# Substitutions in a minibinder for a GIY-YIG domain-containing protein

The target is a GIY-YIG domain-containing protein from Bacteroidota, possibly just one domain of it.

Target sequence: MRKTQELLAELEKYENKGRFQFRINDVLSLVCNIPIRKDYSGLYAFYSENKELVYVGISGREGSEGNIIHRKDGLRGRFLTGKQFGQRRSISLPIQMKLDGISTLEIHWFVTCGDNAKDIPRPIEKAIIEMFKLENNGKRPKWNKRD

Starting binder sequence: NDEEDEEKEEKLDILIKVAIAFIMQFLESNGGELTKELFYSLLDIIESHKKMKELKKEIKNGEKDLTEEELEEIVKEVMDEKEEEMKKKIKKQ

A model of the two together, with the target as the first chain:
Amino acid sequence: MRKTQELLAELEKYENKGRFQFRINDVLSLVCNIPIRKDYSGLYAFYSENKELVYVGISGREGSEGNIIHRKDGLRGRFLTGKQFGQRRSISLPIQMKLDGISTLEIHWFVTCGDNAKDIPRPIEKAIIEMFKLENNGKRPKWNKRD
Amino acid sequence: NDEEDEEKEEKLDILIKVAIAFIMQFLESNGGELTKELFYSLLDIIESHKKMKELKKEIKNGEKDLTEEELEEIVKEVMDEKEEEMKKKIKKQ
Repeated sequence: MRKTQELLAELEKYENKGRFQFRINDVLSLVCNIPIRKDYSGLYAFYSENKELVYVGISGREGSEGNIIHRKDGLRGRFLTGKQFGQRRSISLPIQMKLDGISTLEIHWFVTCGDNAKDIPRPIEKAIIEMFKLENNGKRPKWNKRD
Repeated sequence: NDEEDEEKEEKLDILIKVAIAFIMQFLESNGGELTKELFYSLLDIIESHKKMKELKKEIKNGEKDLTEEELEEIVKEVMDEKEEEMKKKIKKQ
């Protein structure tokens, strides 16, 4: 098993987690099963139908005392209304999928901070991206243009 | 309240999905090659239309509860009105 896949598998330890698929003709907010909770922060990972990791993103940041600072609309809100490729995801994902020949994304999400979980998501995101780079000749996941 | 905000967001997402589908169909029918620049140019033409601006405002205010089919009719009407402008964008690519 590749070390990136081992890091991704460790995310399954979180009790609040899920997955859904997004196809180009789907309505993003209708297929998204991330809970409506403003006090949830965490990580989402996108996979192509070839099972390749194409993106890792997060919601929530670390405050000055090591505490979590949740985004205003939580993990779900950040995912649905956040920008990727310079545009809100409901617009940019179908276009980028079409350009890249991806017909289906599998989206996995994990509440890393919320209820009983207390892990800040950015260090996890960074670890995944850095391991991916080690295994892929310095290349980030296809849709992670910057850290 | 969160439920009302979610319903408005779903309706906006349906409108977005409809617009994307029609733009892709328009490109195929008119020999346009999909690029980010061309797609967003066409989307801007549609979204700048007064009917689209008003529709989005009414959805955000909860003043309209339109079905997906009704949203499709409005977007198609806007695209028909802007057909020549959109064709010009394809030729410039």

All structures and binding effects here are computed estimates that only experiments could confirm.

## E9Q+I20V

Q: True or false: E9Q+I20V would boost the starting binder's affinity.

A: False; predicted affinity falls sharply. In binder helix 1, Q9 trades a salt bridge with target R88 for a hydrogen bond. I20 rests against target I91 and P94, whereas the shorter valine only grazes P94. Either loss could matter, and the starting design remains the running best.

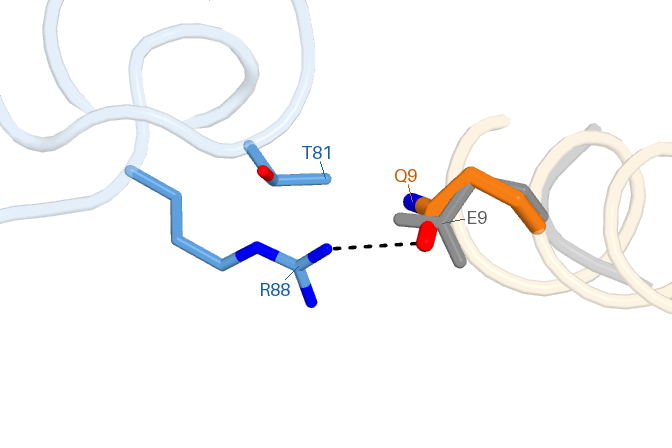
E9Q near target T81 and R88, with the old side chain gray, the new one orange and target residues blue. In every panel, a dashed line is a polar contact in that particular model; the description keeps to bonds found in a majority of the models.

## I16V+K17Y

Q: I'm worried I16V+K17Y might wreck binding. Should I be?

A: Yes, binding is predicted to worsen greatly. In helix 1, I16 lies against target S90 and I91, and K17 runs along the target's N25, D26 and V27 loop. The variant cannot be placed reliably, so its contacts offer no explanation.

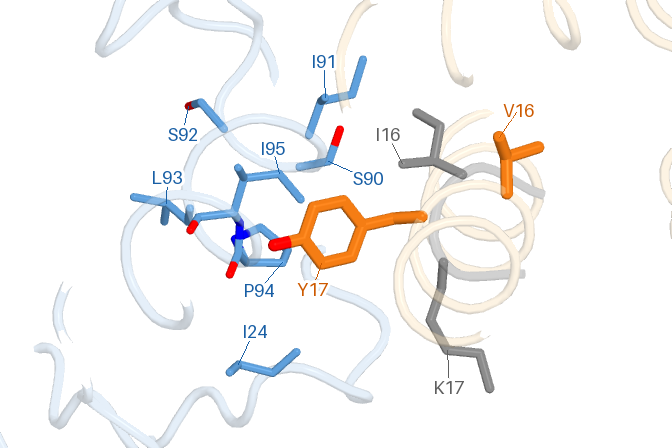
I16V+K17Y laid onto the earlier pose, near target I24, S90 and I91.

## F39L+Y40T

Q: Could F39L+Y40T give the binder a tighter hold?

A: No, a much looser hold is predicted, with no dependable binding position. In helix 2, F39 covers target I95, and Y40 covers target Q87 and I91. Smaller side chains may leave this largely hydrophobic surface poorly covered.

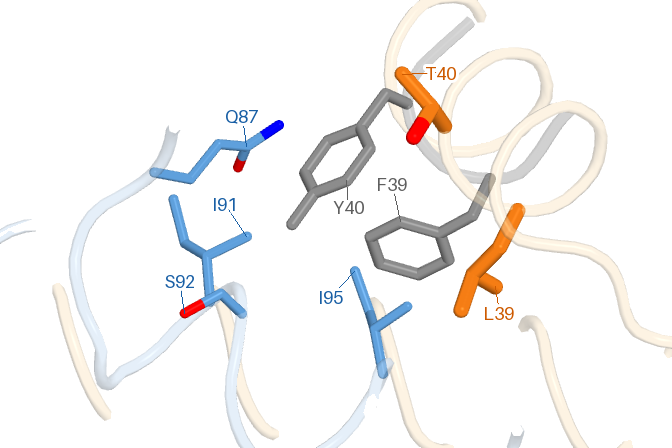
F39L+Y40T near target Q87, I91 and I95.

## E9A+I16T

Q: Could you let me know whether E9A+I16T is likely to hurt the interaction?

A: No, the predicted interaction stays about the same, and the running best stands. Binder positions 9 and 13 both lose their salt bridges to target R88. T16 keeps isoleucine's contacts with target S90 and I91 while adding a hydrogen bond to R88, which may compensate. E9's charge appears dispensable here.

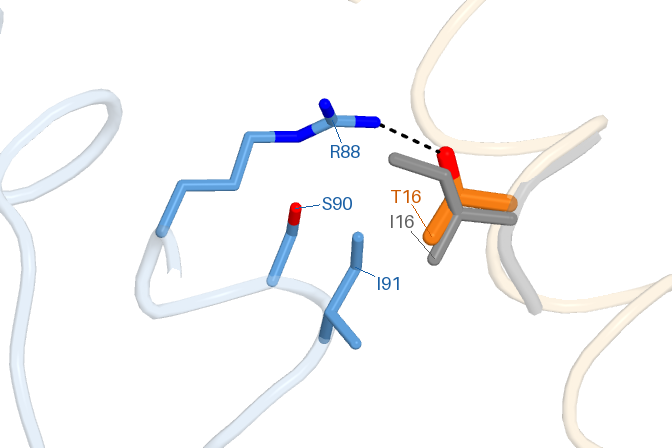
I16T near target R88, S90 and I91.

## I20T+F39K

Q: Is the I20T+F39K variant a weaker or stronger partner?

A: Far weaker, the prediction suggests, and its placement is uncertain. Binder I20 and F39 face the hydrophobic patch of target I91, P94 and I95. Burying a hydroxyl or a charge there would probably be costly.

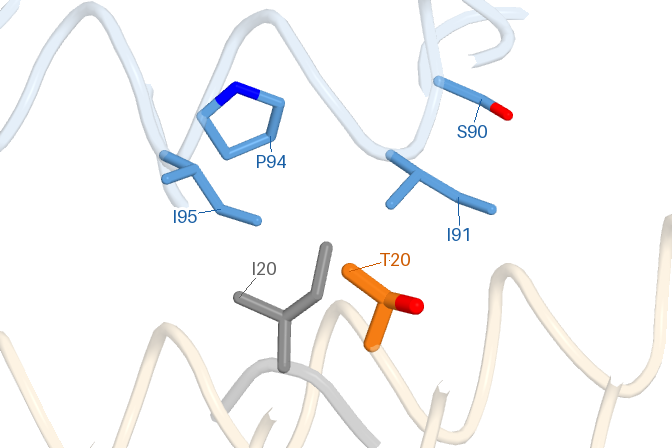
I20T near target S90, I91, P94 and I95.

## E9D+E10L

Q: True or false: E9D+E10L would raise affinity.

A: False; computed affinity goes down. The shorter D9 loses the salt bridge to target R88 and only brushes target S29. L10 touches target L30, as E10 does. Since the design with A9 tolerates losing that bridge, aspartate's poor fit in a helix may contribute.

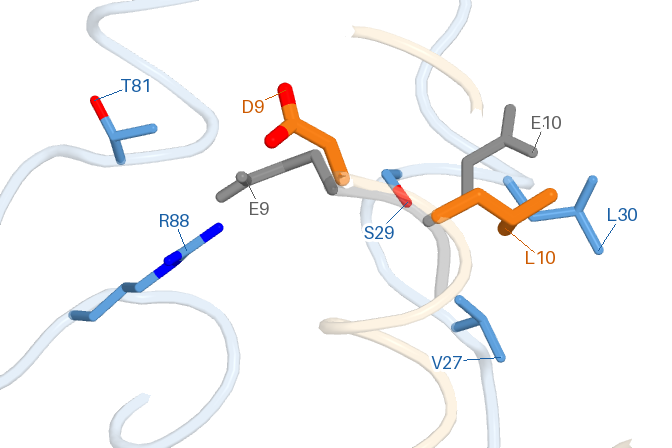
E9D+E10L near target S29, L30 and R88.

## E9D+Y40F

Q: Should I worry that E9D+Y40F might wreck binding?

A: Yes, much poorer binding is predicted. D9 again misses target R88. Without tyrosine's hydroxyl, F40 keeps target Q87 but exchanges I91 for I95, and binder I16 loses target S90. This suggests a shifted fit, though neither substitution is tested alone.

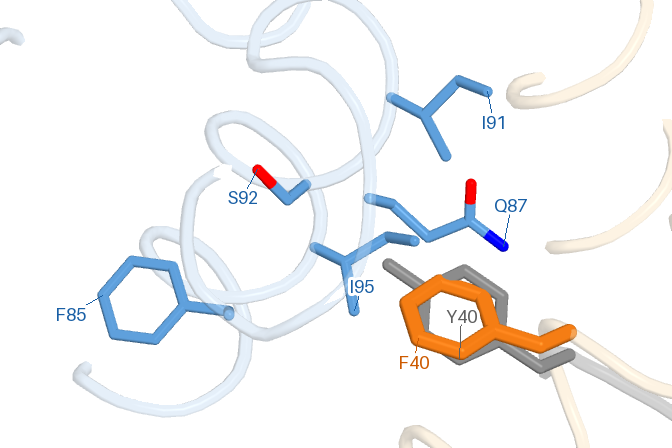
Y40F near target Q87, I91 and I95.

## Y40W+L43W

Q: Could Y40W+L43W tighten the binder's hold?

A: No, the modelled hold stays similar, so the running best is unchanged. In helix 2, W40 still meets target Q87 and I91, and W43 meets I91 as leucine does. There seems to be room for large rings, but they reach no new partners.

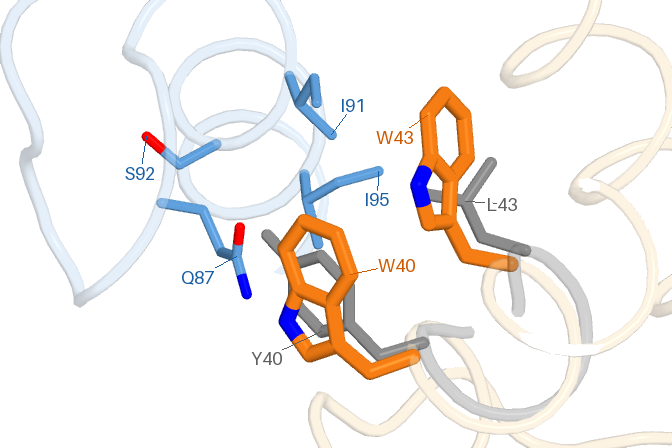
Y40W+L43W near target Q87, I91 and I95.

## K36A+F39Q

Q: If it isn't too much trouble, is K36A+F39Q likely to hurt the interaction?

A: Yes, it is predicted to hurt badly, leaving no trustworthy arrangement. K36, in helix 2, hydrogen-bonds to target Q96 and leans on target L99, both probably beyond alanine's reach. Glutamine also replaces the ring covering target I95 with a polar group.

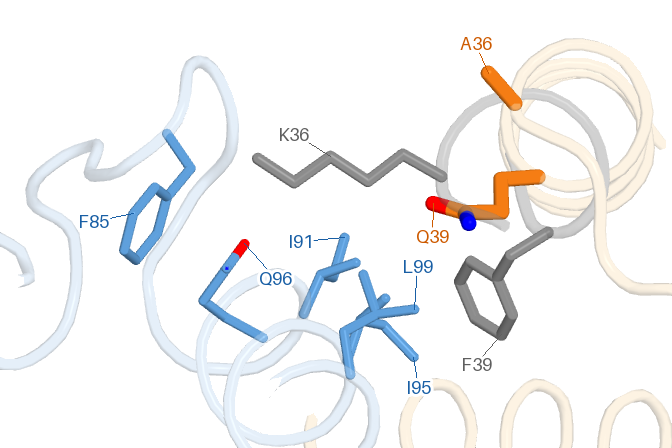
K36A+F39Q laid onto the earlier pose, near target I95, Q96 and L99.

## I16F+K17Y

Q: Does I16F+K17Y make a weaker or stronger partner?

A: Much weaker in the prediction, with no reliable placement. Rings replace the isoleucine beside target S90 and I91 and the flexible lysine along target N25 to V27. K17Y fares poorly with both a smaller and a larger neighbor, making it a suspect without proving it responsible.

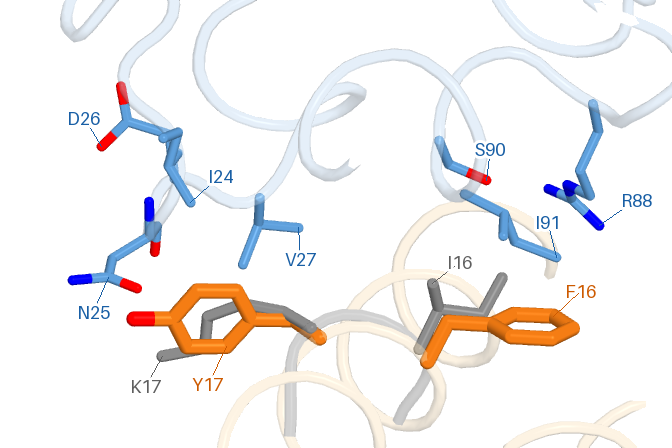
I16F+K17Y laid onto the earlier pose, near target N25, V27, S90 and I91.

## D13Q+Y40N

Q: True or false: D13Q+Y40N would boost affinity.

A: False; expected affinity drops steeply. D13, in helix 1, hydrogen-bonds to the side chain and backbone of target S29 and forms a salt bridge with target R88. Q13 still touches S29 but exchanges those bonds for one to the backbone of target L80. N40 hydrogen-bonds to target Q87 but leaves I91. The new bonds apparently cannot repay these losses.

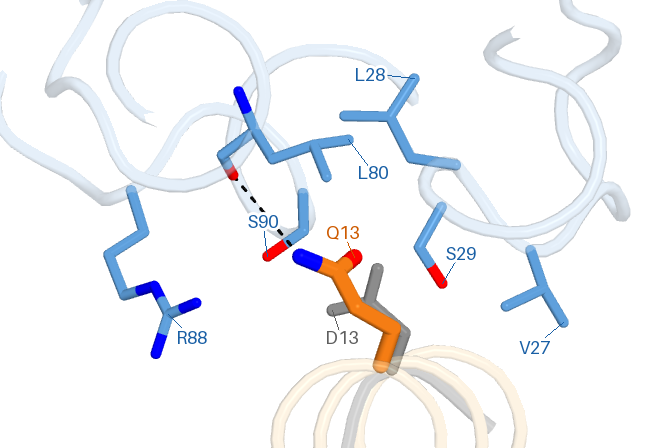
D13Q near target S29, L80 and R88.

## K17Y+F22E

Q: Might K17Y+F22E wreck binding?

A: Yes, predicted binding is far worse, and the binder's position is unresolved. Tyrosine again replaces the lysine along the target loop. F22, in helix 1, has no consistent target contact, so glutamate there might instead disturb the binder's own fold.

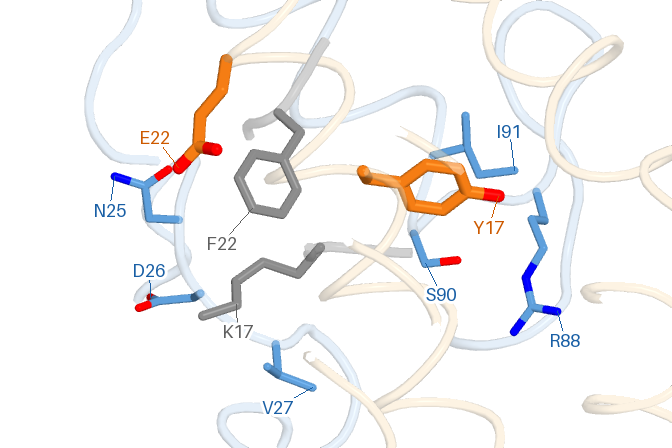
K17Y+F22E laid onto the earlier pose, near target N25, D26 and V27.

## E6Y+I16V

Q: Could E6Y+I16V give a tighter hold?

A: No, the computed hold is looser. In helix 1, Y6 keeps contact with target I36 but cannot make glutamate's salt bridge to target R76. V16 retains target I91 and loses S90. Either missing contact could explain the decline.

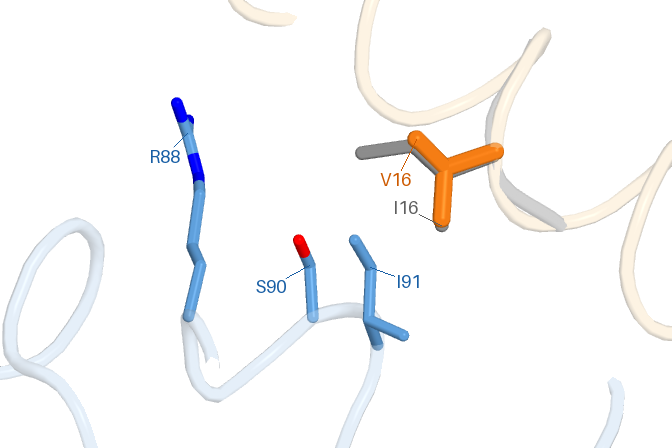
I16V near target R88, S90 and I91.

## E10I+M24F

Q: Would you tell me whether E10I+M24F is likely to hurt the interaction?

A: No, it is predicted to help, and this design becomes the running best. I10 offers target L30 a hydrophobic partner in place of an acid. Further along helix 1, F24 keeps methionine's contact with target K98 and meets target I24 instead of I95. Better hydrophobic matching may outweigh the loss of binder D2's salt bridge to target K38, but the credit belongs to the pair.

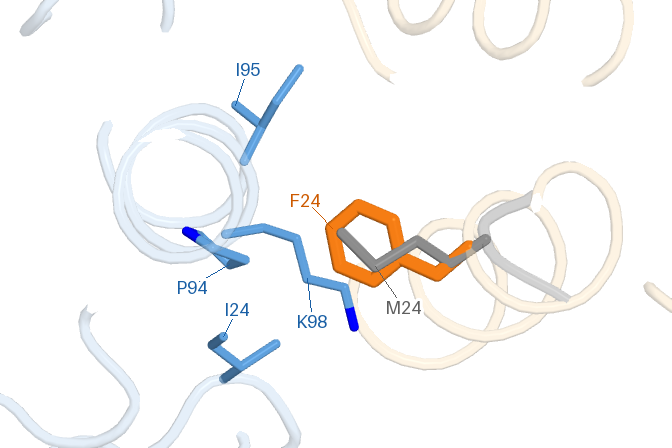
M24F near target I24, P94, I95 and K98.

## L55V+K92N

Q: Added to the running best, does L55V+K92N make a weaker or stronger partner?

A: Neither, by the prediction, so it is not kept. These positions, in helices 3 and 4, have no lasting target contact before or after. Binder K17 loses target D26, apparently at little cost.

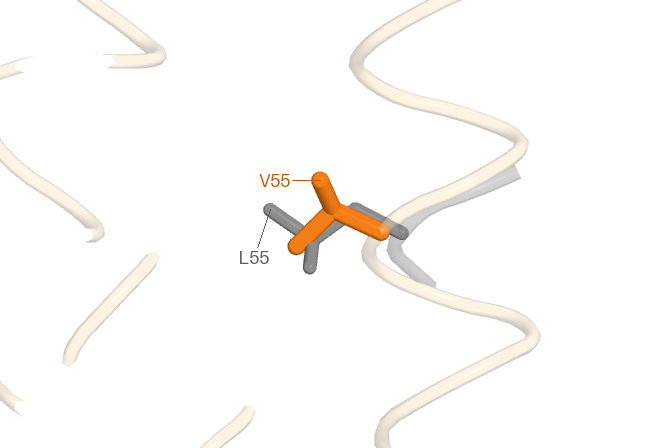
L55V, with no target residue close enough to draw.

## I20M+L43M

Q: True or false: I20M+L43M would boost affinity.

A: False; predicted affinity falls far below the running best, with no credible placement. Before substitution, both binder residues touch target I91, and I20 also touches P94. Methionine is hydrophobic but unbranched and flexible, so shape may matter here as well.

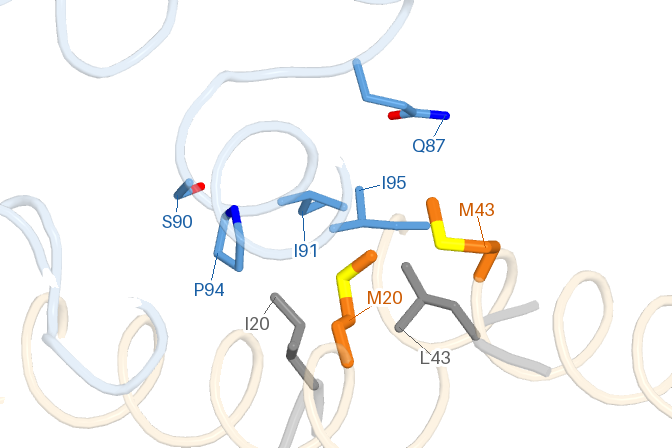
I20M+L43M laid onto the earlier pose, near target I91, P94 and I95.

## E9I+L12K

Q: I'm worried about E9I+L12K. Should I be?

A: No, it is predicted to enhance binding, and it becomes the running best, retaining E10I+M24F. By this point E9 only skims target S29, whereas I9 nestles against target L80 and T81. K12, also in helix 1, makes a new contact with target R88 despite their like charges. Binder D13 gains a hydrogen bond to target S90, and D2 regains its salt bridge to target K38, while K17 loses target D26. The added packing plausibly outweighs any repulsion, though the two substitutions cannot be separated.

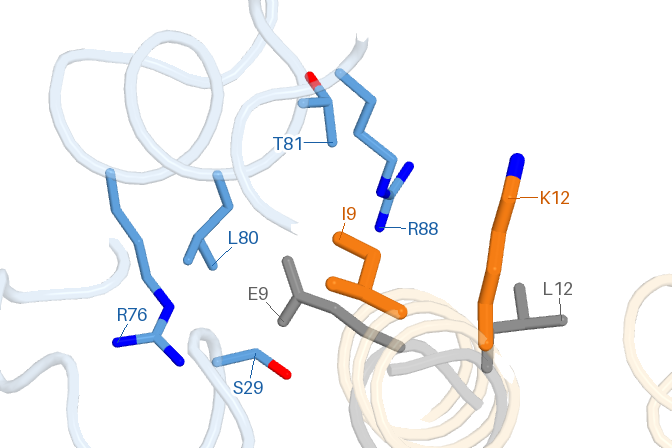
E9I+L12K near target L80, T81 and R88.

## A21Q+E68K

Q: Could A21Q+E68K give the binder a tighter hold?

A: No, a looser hold is predicted, and the running best stands. Neither position, in helices 1 and 4, steadily touches the target before or after. Binder F24, L34 and L43 gain target P94, I95 and I91 respectively, while Y40 loses I95. These shifts do not clearly explain the decline.

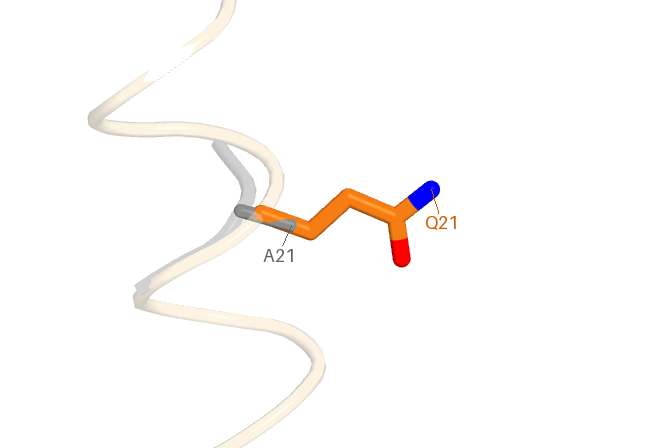
A21Q, with no target residue close enough to draw.

## E9I+E10I+L12K+M24F

The best design overall carries these four substitutions. It is predicted to bind far better than the starting design, with a confidently modelled interface.

Final binder sequence: NDEEDEEKIIKKDILIKVAIAFIFQFLESNGGELTKELFYSLLDIIESHKKMKELKKEIKNGEKDLTEEELEEIVKEVMDEKEEEMKKKIKKQ

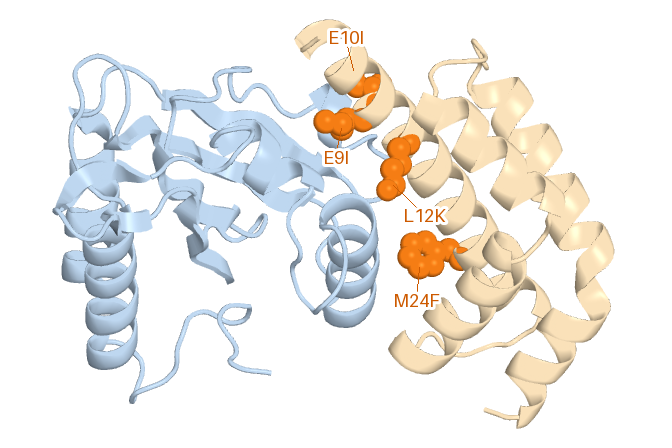
The final complex, with the target pale blue, the binder pale orange and side chains that differ from the start as orange spheres.

## What this target wants from a binder

The predictions favor hydrophobic coverage of target I91, P94 and I95, supplied by binder I16, I20, F24, F39 and Y40. F24 also reaches target I24 and K98, while L34 and K36 flank the patch at target L99. Toward the start of helix 1, they favor isoleucine at binder 9 against target L80 and T81, and at binder 10 against target L30, with I14 on target V27. K12 accompanies a gain, but its own value is unknown.

The favored designs also keep specific polar partners: binder D13 with target S29, S90 and R88, E6 with target R76, and K36 with target Q96. Binder K17 stays along target N25 and V27, though its D26 contact seems optional. Threonine at binder 16 and tryptophans at 40 and 43 appear tolerated in the pairs tried.

Because substitutions come in pairs, the cautions are inferences. The predictions argue against replacing binder I20, putting smaller or polar residues at 39 and 40, and introducing tyrosine at 17 or aspartate at 9. Designs that remove E6, D13 or K36 also fare worse, and even positions that do not touch the target cannot be assumed free to change.